# A minibinder for a nuclear transport factor 2 family protein

Our target is a nuclear transport factor 2 family protein from Adhaeribacter, possibly just one domain of it.

Target sequence: MKSKILLTLFIFFGCVTHLMAQSLDDQSKILQKCIELPALQTHYPRTDNGTLKPLYVMQHAVSFPGNLNVTKNGKPVAFKSKEEVKTNGISAFFLFREFKVTQNSAQVDFAYYYNFQGTYEEFVPVTLELQKTGNTWSITQSKIQEK

Starting minibinder, 94 residues: SAEEEARAERINALLDRRFGPASGSGSGRSDRDAPSDDELVDFVLHAALPFIDPQTDPFKTPEEFRQALKAELASTNGSPAERREAIVRKAVAR

This is the structural model for those sequences.
């Protein structure tokens, strides 16, 4: 009796750990798809010699785990609070309105903000629908409000 | 309030830059297409979103906010300028 209860608890903890790992991996992969969108690339900030500057996600309406493995050109994408964006003078960032992930589908609504100066902004609204096949996420529908 | 007016002015300036002035000529000769209702709602929502404070604003969720903007636009009859003013006023209202 007592060993069956202990085995059940062990299996339960194993299942929870596995589900969390899948969730983080899925979030990272979907975020990576957002960052790689061709329509956004020309807006990403670069130094005078063309090196990509850091990319940021604002933790506001939608919050992400801080340990997501998302990169651009080998540089990690940083997750910053709304207050950090303000106090650090961050002038370009992703801000998500919706980030819904189910087992095999996702719906994402965000904008990429650039040239953000407190009272002035430019941004590109984006809506994506994605499907998971195996371990690969693919965009099935996109709406990008380019200028 | 003074804050609401300042916010409305900013969003109107952004709309003018993105879609052209609502009170432009009747020619339809602008280089910018007029927005669909969905485009207008989504644009105004995203223009306001970085500045919304969940602790002090009536904003409960982004989807509730979006639906409120859609309802305001759907219920407003008038010129493009009047419809844009209505949705902007809704977006900045406290």
């Amino acid at each position: 009796m007592k060993s069956k209860i202990l085995l059940t608890l062990f299996i339960f903890f194993g299942c929870v750990t596995h589900l969390m790992a899948q969730s983080l991996d899925d979030q990272s992969k979907i975020l990576q798809k957002c960052i790689e969108l061709p329509a956004l690339q020309t807006h990403y900030p670069r130094t005078d010699n063309g090196t990509l500057k850091p990319l940021y996600v604002m933790q506001h309406a939608v919050s992400f785990p801080g340990n997501l493995n998302v990169t651009k050109n080998g540089k990690p994408v940083a997750f910053k609070s709304k207050e950090e964006v303000k106090t650090n003078g961050i002038s370009a960032f992703f801000l998500f309105r919706e980030f819904k992930v189910t087992q095999n589908s996702a719906q994402v609504d965000f904008a990429y903000y650039y040239n953000f100066q407190g009272t002035y902004e430019e941004f590109v609204p984006v809506t994506l629908e994605l499907q998971k096949t195996g371990n690969t996420w693919s965009i099935t529908q996109s709406k990008i409000q380019e200028k | 309030s003074a804050e609401e007016e300042a916010r409305a002015e900013r969003i109107n300036a952004l709309l003018d830059r993105r879609f052209g002035p609502a009170s432009g000529s009747g020619s339809g000769r602008s280089d910018r297409d007029a927005p669909s209702d969905d485009e207008l709602v989504d644009f105004v929502l995203h223009a306001a979103l970085p500045f919304i404070d969940p602790q002090t604003d009536p904003f409960k969720t982004p989807e509730e906010f979006r639906q409120a903007l859609k309802a305001e636009l759907a219920s407003t009859n008038g010129s493009p300028a009047e419809r844009r003013e209505a949705i902007v006023r809704k977006a900045v209202a406290r």

The site is a face of the target's strands, including Leu95, Arg97, Tyr113 and Phe123, bordered by loops and a helix carrying Lys82. The binder lays its second helix across this face, with its first and third helices alongside. Every structure and every change in binding you will meet here comes from computation, not experiment.

## The rim and the central helix

We begin with R18Q/I52V. The binder's Arg18, in the first helix, hydrogen bonds to the backbone of the target's Glu146, while Ile52, in a loop, uses its own backbone to bond to His60 and Lys82. The predicted interface is likely better than the starting one, so we carry both swaps forward.

Gln18 reaches the target's backbone at both Gln145 and Glu146, and Val52 keeps the old bonds. A neutral amide, able to donate and accept hydrogen bonds, plausibly suits this exposed backbone, though the two swaps share the credit.

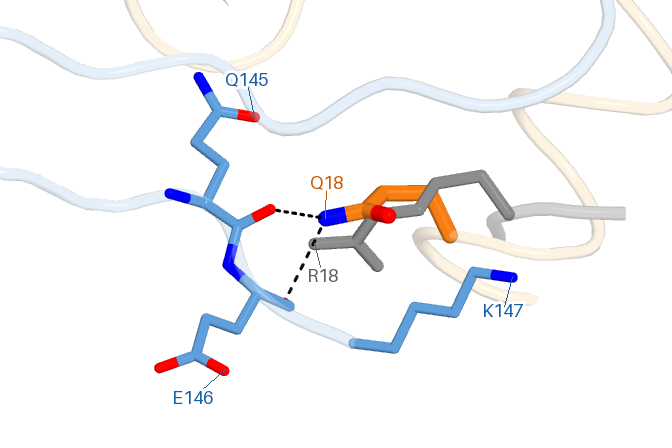
R18Q beside the target's Gln145, Glu146 and Lys147, with the old side chain gray, the new one orange and target residues blue. These views use one predicted model apiece and draw its polar contacts as dashes; the text goes by what most predictions agree on, which may be fewer bonds.

Next comes R17L/A47I. The binder's Arg17 forms a salt bridge with the target's Glu122 and lies against the like-charged Lys147; Ala47, in the second helix, rests on Phe123. The modelled grip is far looser than before, and we keep neither swap.

No reliable pose emerges, so we have no new contacts to read. Leucine cannot make the salt bridge, and isoleucine may be too bulky beside Phe123. Either could be responsible.

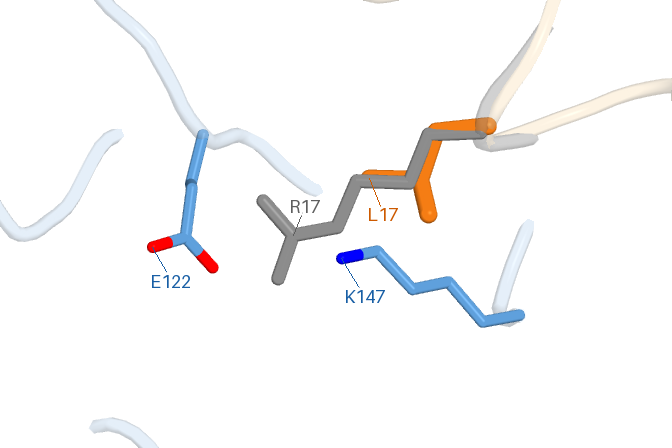
R17L near the target's Glu122 and Lys147, with the variant laid onto the earlier design's pose.

Now take S25G/H46F. The binder's Ser25 sits in a loop without a steady target contact. His46, in the second helix, hydrogen bonds to the target's Asp109 and Tyr113 and packs against Phe110, Ala111 and Phe123. This complex is predicted to bind more tightly than the best design so far, and it takes over.

Phe46 gives up the side-chain hydrogen bonds but keeps a backbone bond to Tyr113, and its packing extends to Arg97, Tyr113 and Pro125. I infer that this largely nonpolar pocket prefers a hydrophobic ring. Gly25 makes no steady contact, although we cannot exclude an indirect contribution.

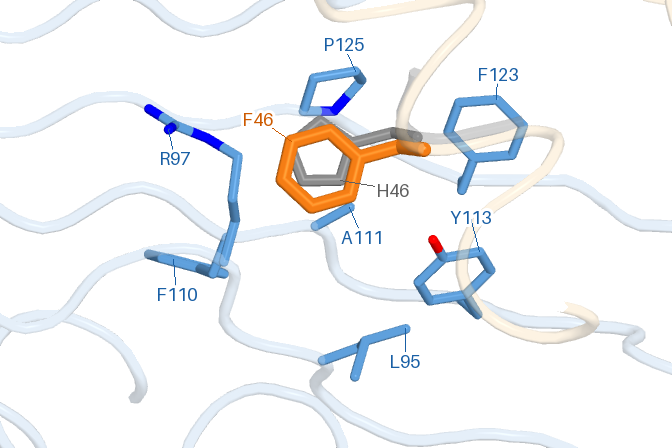
H46F among target residues including Arg97, Phe110, Ala111, Tyr113, Phe123 and Pro125.

## The end of the second helix and its loop

Consider P50I/D53L. The binder's Pro50 packs on the target's Leu95, Tyr113 and Phe116, and its backbone bonds to Lys82, which Asp53 only grazes. The predicted interface is likely far worse than that of the best design so far, and we set it aside.

The binder finds no convincing placement. Proline's ring may shape the end of this helix, and losing a negative charge near Lys82 could matter too.

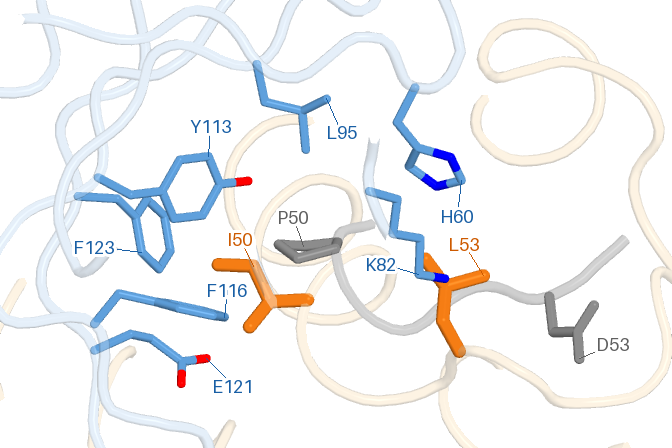
P50I/D53L laid onto the earlier design's pose, near target residues including Lys82, Leu95, Tyr113 and Phe116.

In N12L/P54F, we change the binder's Asn12, in the first helix, and Pro54, in the loop after the second. Neither holds a steady target contact in the best design so far. The computed grip is tighter than before, and both swaps stay.

Leu12 still has no lasting contact, but Phe54 packs against the target's His60 and Ala61. The large ring probably covers surface that proline could not reliably reach, though we never see this swap alone.

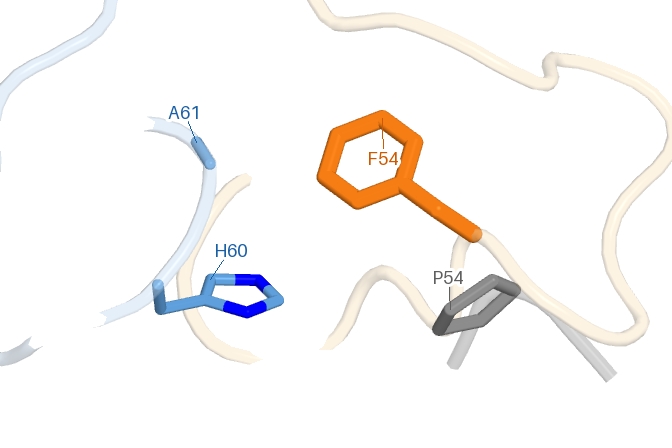
P54F beside the target's His60 and Ala61.

## Away from the contact surface

What about A34R/E72A? The binder's Ala34 lies in a loop and Glu72 in the third helix, neither in steady touch with the target. The complex is expected to bind about as tightly as the best design so far, which stays in place.

The new residues also stay clear. Making the binder more positive at these distant spots seems to matter little.

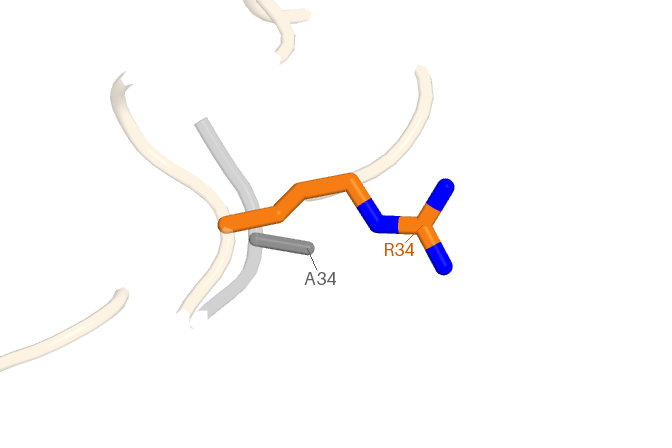
A34R, with no target residue close enough to draw.

With E72A/I87V, we pair the same Glu72 swap with one at Ile87 in the binder's fourth helix, also off the interface. The predicted interface is likely on a par with the best design so far, and we take neither forward.

Neither Ala72 nor Val87 engages the target, which presumably explains the indifference.

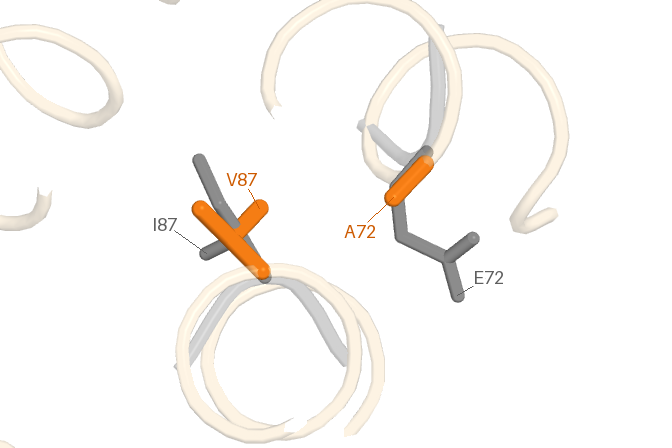
E72A/I87V, with no target residue within drawing range.

## Around the pocket and Arg97

Now for Q18G/F46R. The binder's Gln18 bonds to the target's backbone at Gln145 and Glu146, and Phe46 fills the pocket around Ala111 and Phe123. The modelled grip is looser than before, so we drop the pair.

Gly18 loses those bonds and merely brushes Lys147. Arg46 gains a salt bridge to Asp109 and a bond to Phe110's backbone, but packs less widely and brings positive charge close to the target's Arg97. The new polar contacts apparently fail to repay the losses at the two positions.

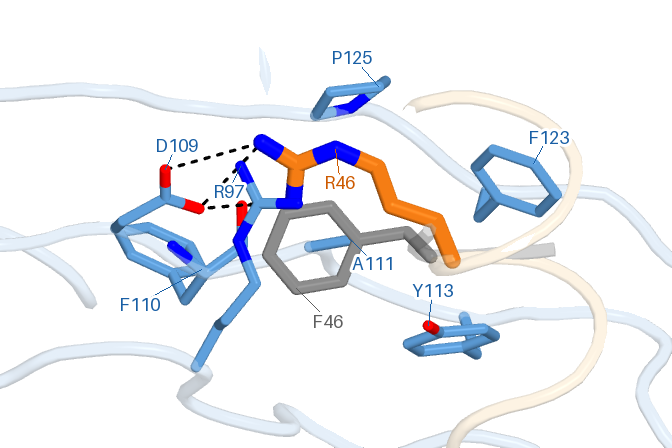
F46R among target residues including Arg97, Asp109, Phe110 and Phe123.

Our next design is D31N/L45Y. The binder's Asp31 is a loop residue with no steady contact, while Leu45 leans on the target's Arg97. This complex is predicted to bind less tightly than the best design so far, and we discard it.

Tyr45 still leans on Arg97, Asn31 stays clear, and the binder's Glu39 even gains a salt bridge to Lys143. The contacts don't explain the decline.

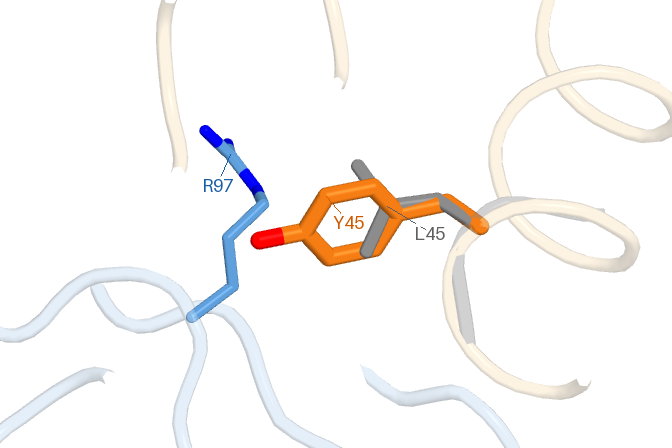
L45Y next to the target's Arg97.

## The first helix and the rim

L15A/A34R changes the binder's Leu15, in the first helix, and revisits Ala34; both lack steady contacts. The predicted interface is likely equal to that of the best design so far, so nothing is adopted.

Ala15 and Arg34 are just as detached, suggesting that binding depends little on either position.

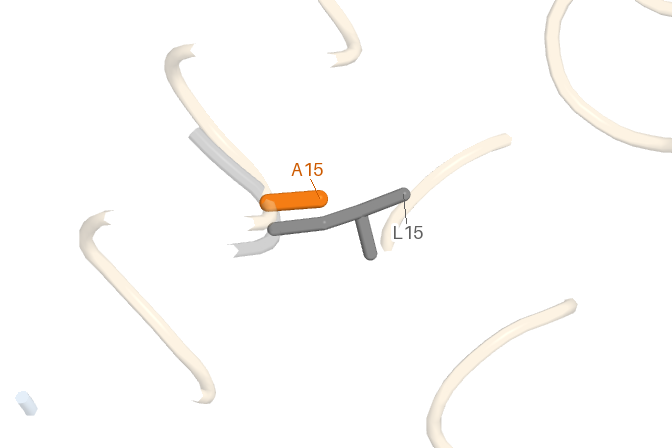
L15A, with no target residue near enough to show.

Turn to L14I/E39D. The binder's Leu14 skims the target's Glu121 and Phe123, while Glu39 packs on Gln145 and bonds to it through its own backbone. The computed grip is no tighter or looser than before, and the best design so far stands.

Ile14 settles on Phe123, and Asp39 trades Gln145 for a salt bridge with Lys143. Gln145 gains packing from the binder's Phe43 but loses its bond to Gln18. These exchanges seem to cancel.

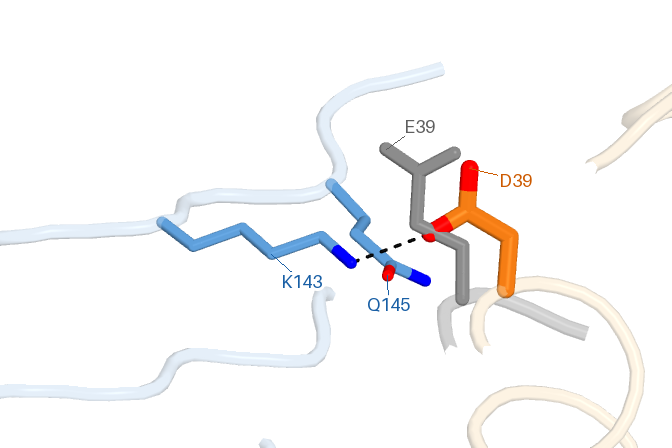
E39D near the target's Lys143 and Gln145.

Then we have R17W/Q18T. By now the binder's Arg17 only lightly touches the target's Glu121 and Lys147, while Gln18 holds the backbone of Gln145 and Glu146. The complex is expected to bind less tightly than the best design so far, and we leave it behind.

Trp17 finds no steady partner, and Thr18 just grazes Lys147. Threonine is probably too short to make glutamine's bonds, echoing what we saw with glycine.

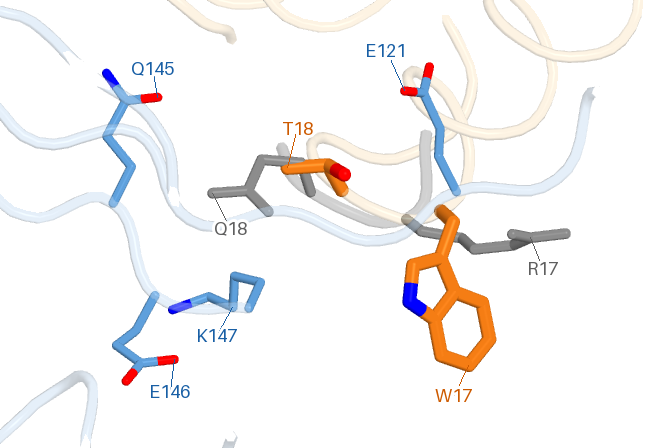
R17W/Q18T near the target's Glu121, Gln145, Glu146 and Lys147.

## Across the strand face

Q18R/P50E restores the original arginine in place of Gln18, with its two bonds to the target's backbone, and replaces the binder's Pro50, which packs on Leu95 and Tyr113 and bonds to Lys82. The predicted interface is likely worse than that of the best design so far, so neither swap survives.

Arg18 keeps only the Glu146 bond and packs on Lys147. Glu50 retains the Lys82 bond, adds a salt bridge to Lys86 and touches Phe116, but leaves Leu95 and Tyr113. The binder's Val52 also lets go of Lys82. Proline's fit may be worth more than the added charge pair.

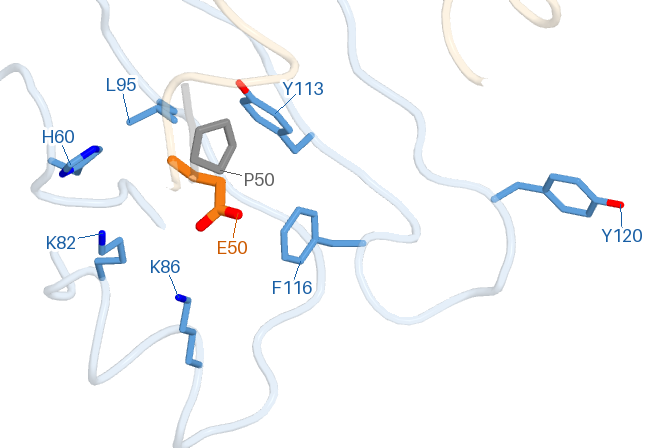
P50E among target residues including Lys82, Lys86, Leu95, Tyr113 and Phe116.

In L45W/R66I, both of the binder's old residues pack on the target's Arg97, Arg66 doing so from the third helix despite their like charges. The modelled grip is far looser than before, and we pass it over.

Both new residues still touch Arg97, but the binder's Glu63 loses its salt bridge there while Asp42 gains one. Backbone bonds from Glu39 to Gln145 and Pro50 to Lys82 vanish. Perhaps a bulky ring at 45 nudges the helix, which could also fit the tyrosine result, but Ile66 may contribute.

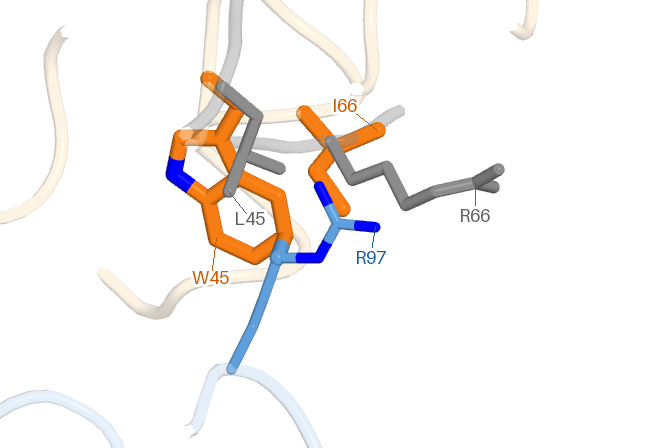
L45W/R66I beside the target's Arg97.

F46H/P50V changes the binder's Phe46, seated in the pocket, and Pro50, resting on the target's Leu95 and Tyr113. The complex is predicted to bind far less tightly than the best design so far, and we keep neither swap.

His46 regains its bond to Asp109 but loses packing on Arg97 and Pro125. Val50 keeps Leu95 and the Lys82 bond and reaches Met58 and Phe116, yet loses Tyr113. Both fit our earlier reading, that phenylalanine and proline suit these spots, though we cannot divide the cost.

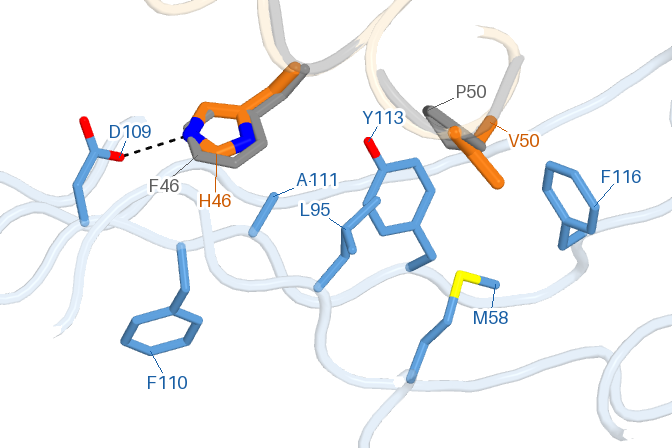
F46H/P50V among target residues including Met58, Leu95, Asp109, Ala111 and Tyr113.

## What this target wants

The overall best design carries N12L/R18Q/S25G/H46F/I52V/P54F. It is predicted to bind far better than the start, with a confidently modelled interface.

Its sequence: SAEEEARAERILALLDRQFGPASGGGSGRSDRDAPSDDELVDFVLFAALPFVDFQTDPFKTPEEFRQALKAELASTNGSPAERREAIVRKAVAR

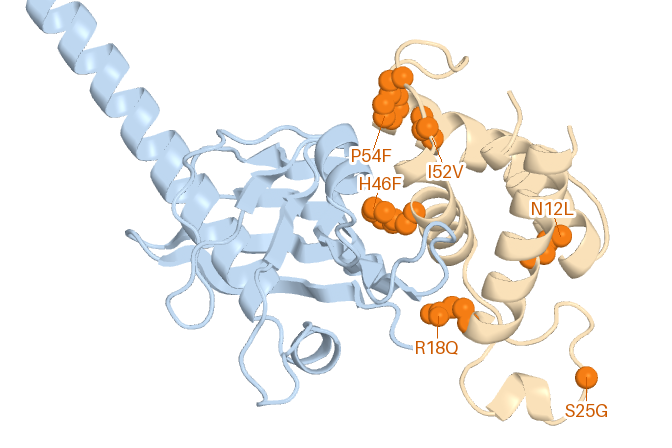
The whole final complex, with the target pale blue, the binder pale orange and side chains that differ from the start as orange spheres.

The predictions favor a hydrophobic second helix on the target's strands. That means phenylalanine at binder position 46 in the pocket, Phe43 and a small Ala47 against Phe123, Leu49 on Ala61 and Leu95, and proline at 50 on Leu95 and Tyr113. The backbone at 49, 50 and 52 bonds to the target's His60 and Lys82.

Around that core, they favor an aromatic ring at 54 over His60 and Ala61, a neutral amide at 18 long enough to reach Gln145 and Glu146, and Leu45, Glu63 and Arg66 around Arg97.

They disfavor designs with polar side chains at 46, large rings at 45, short residues at 18, or replacements for Arg17 or Pro50, and swaps at 15, 34, 72 and 87 make little difference. Because every swap came with a partner, these preferences remain inferences.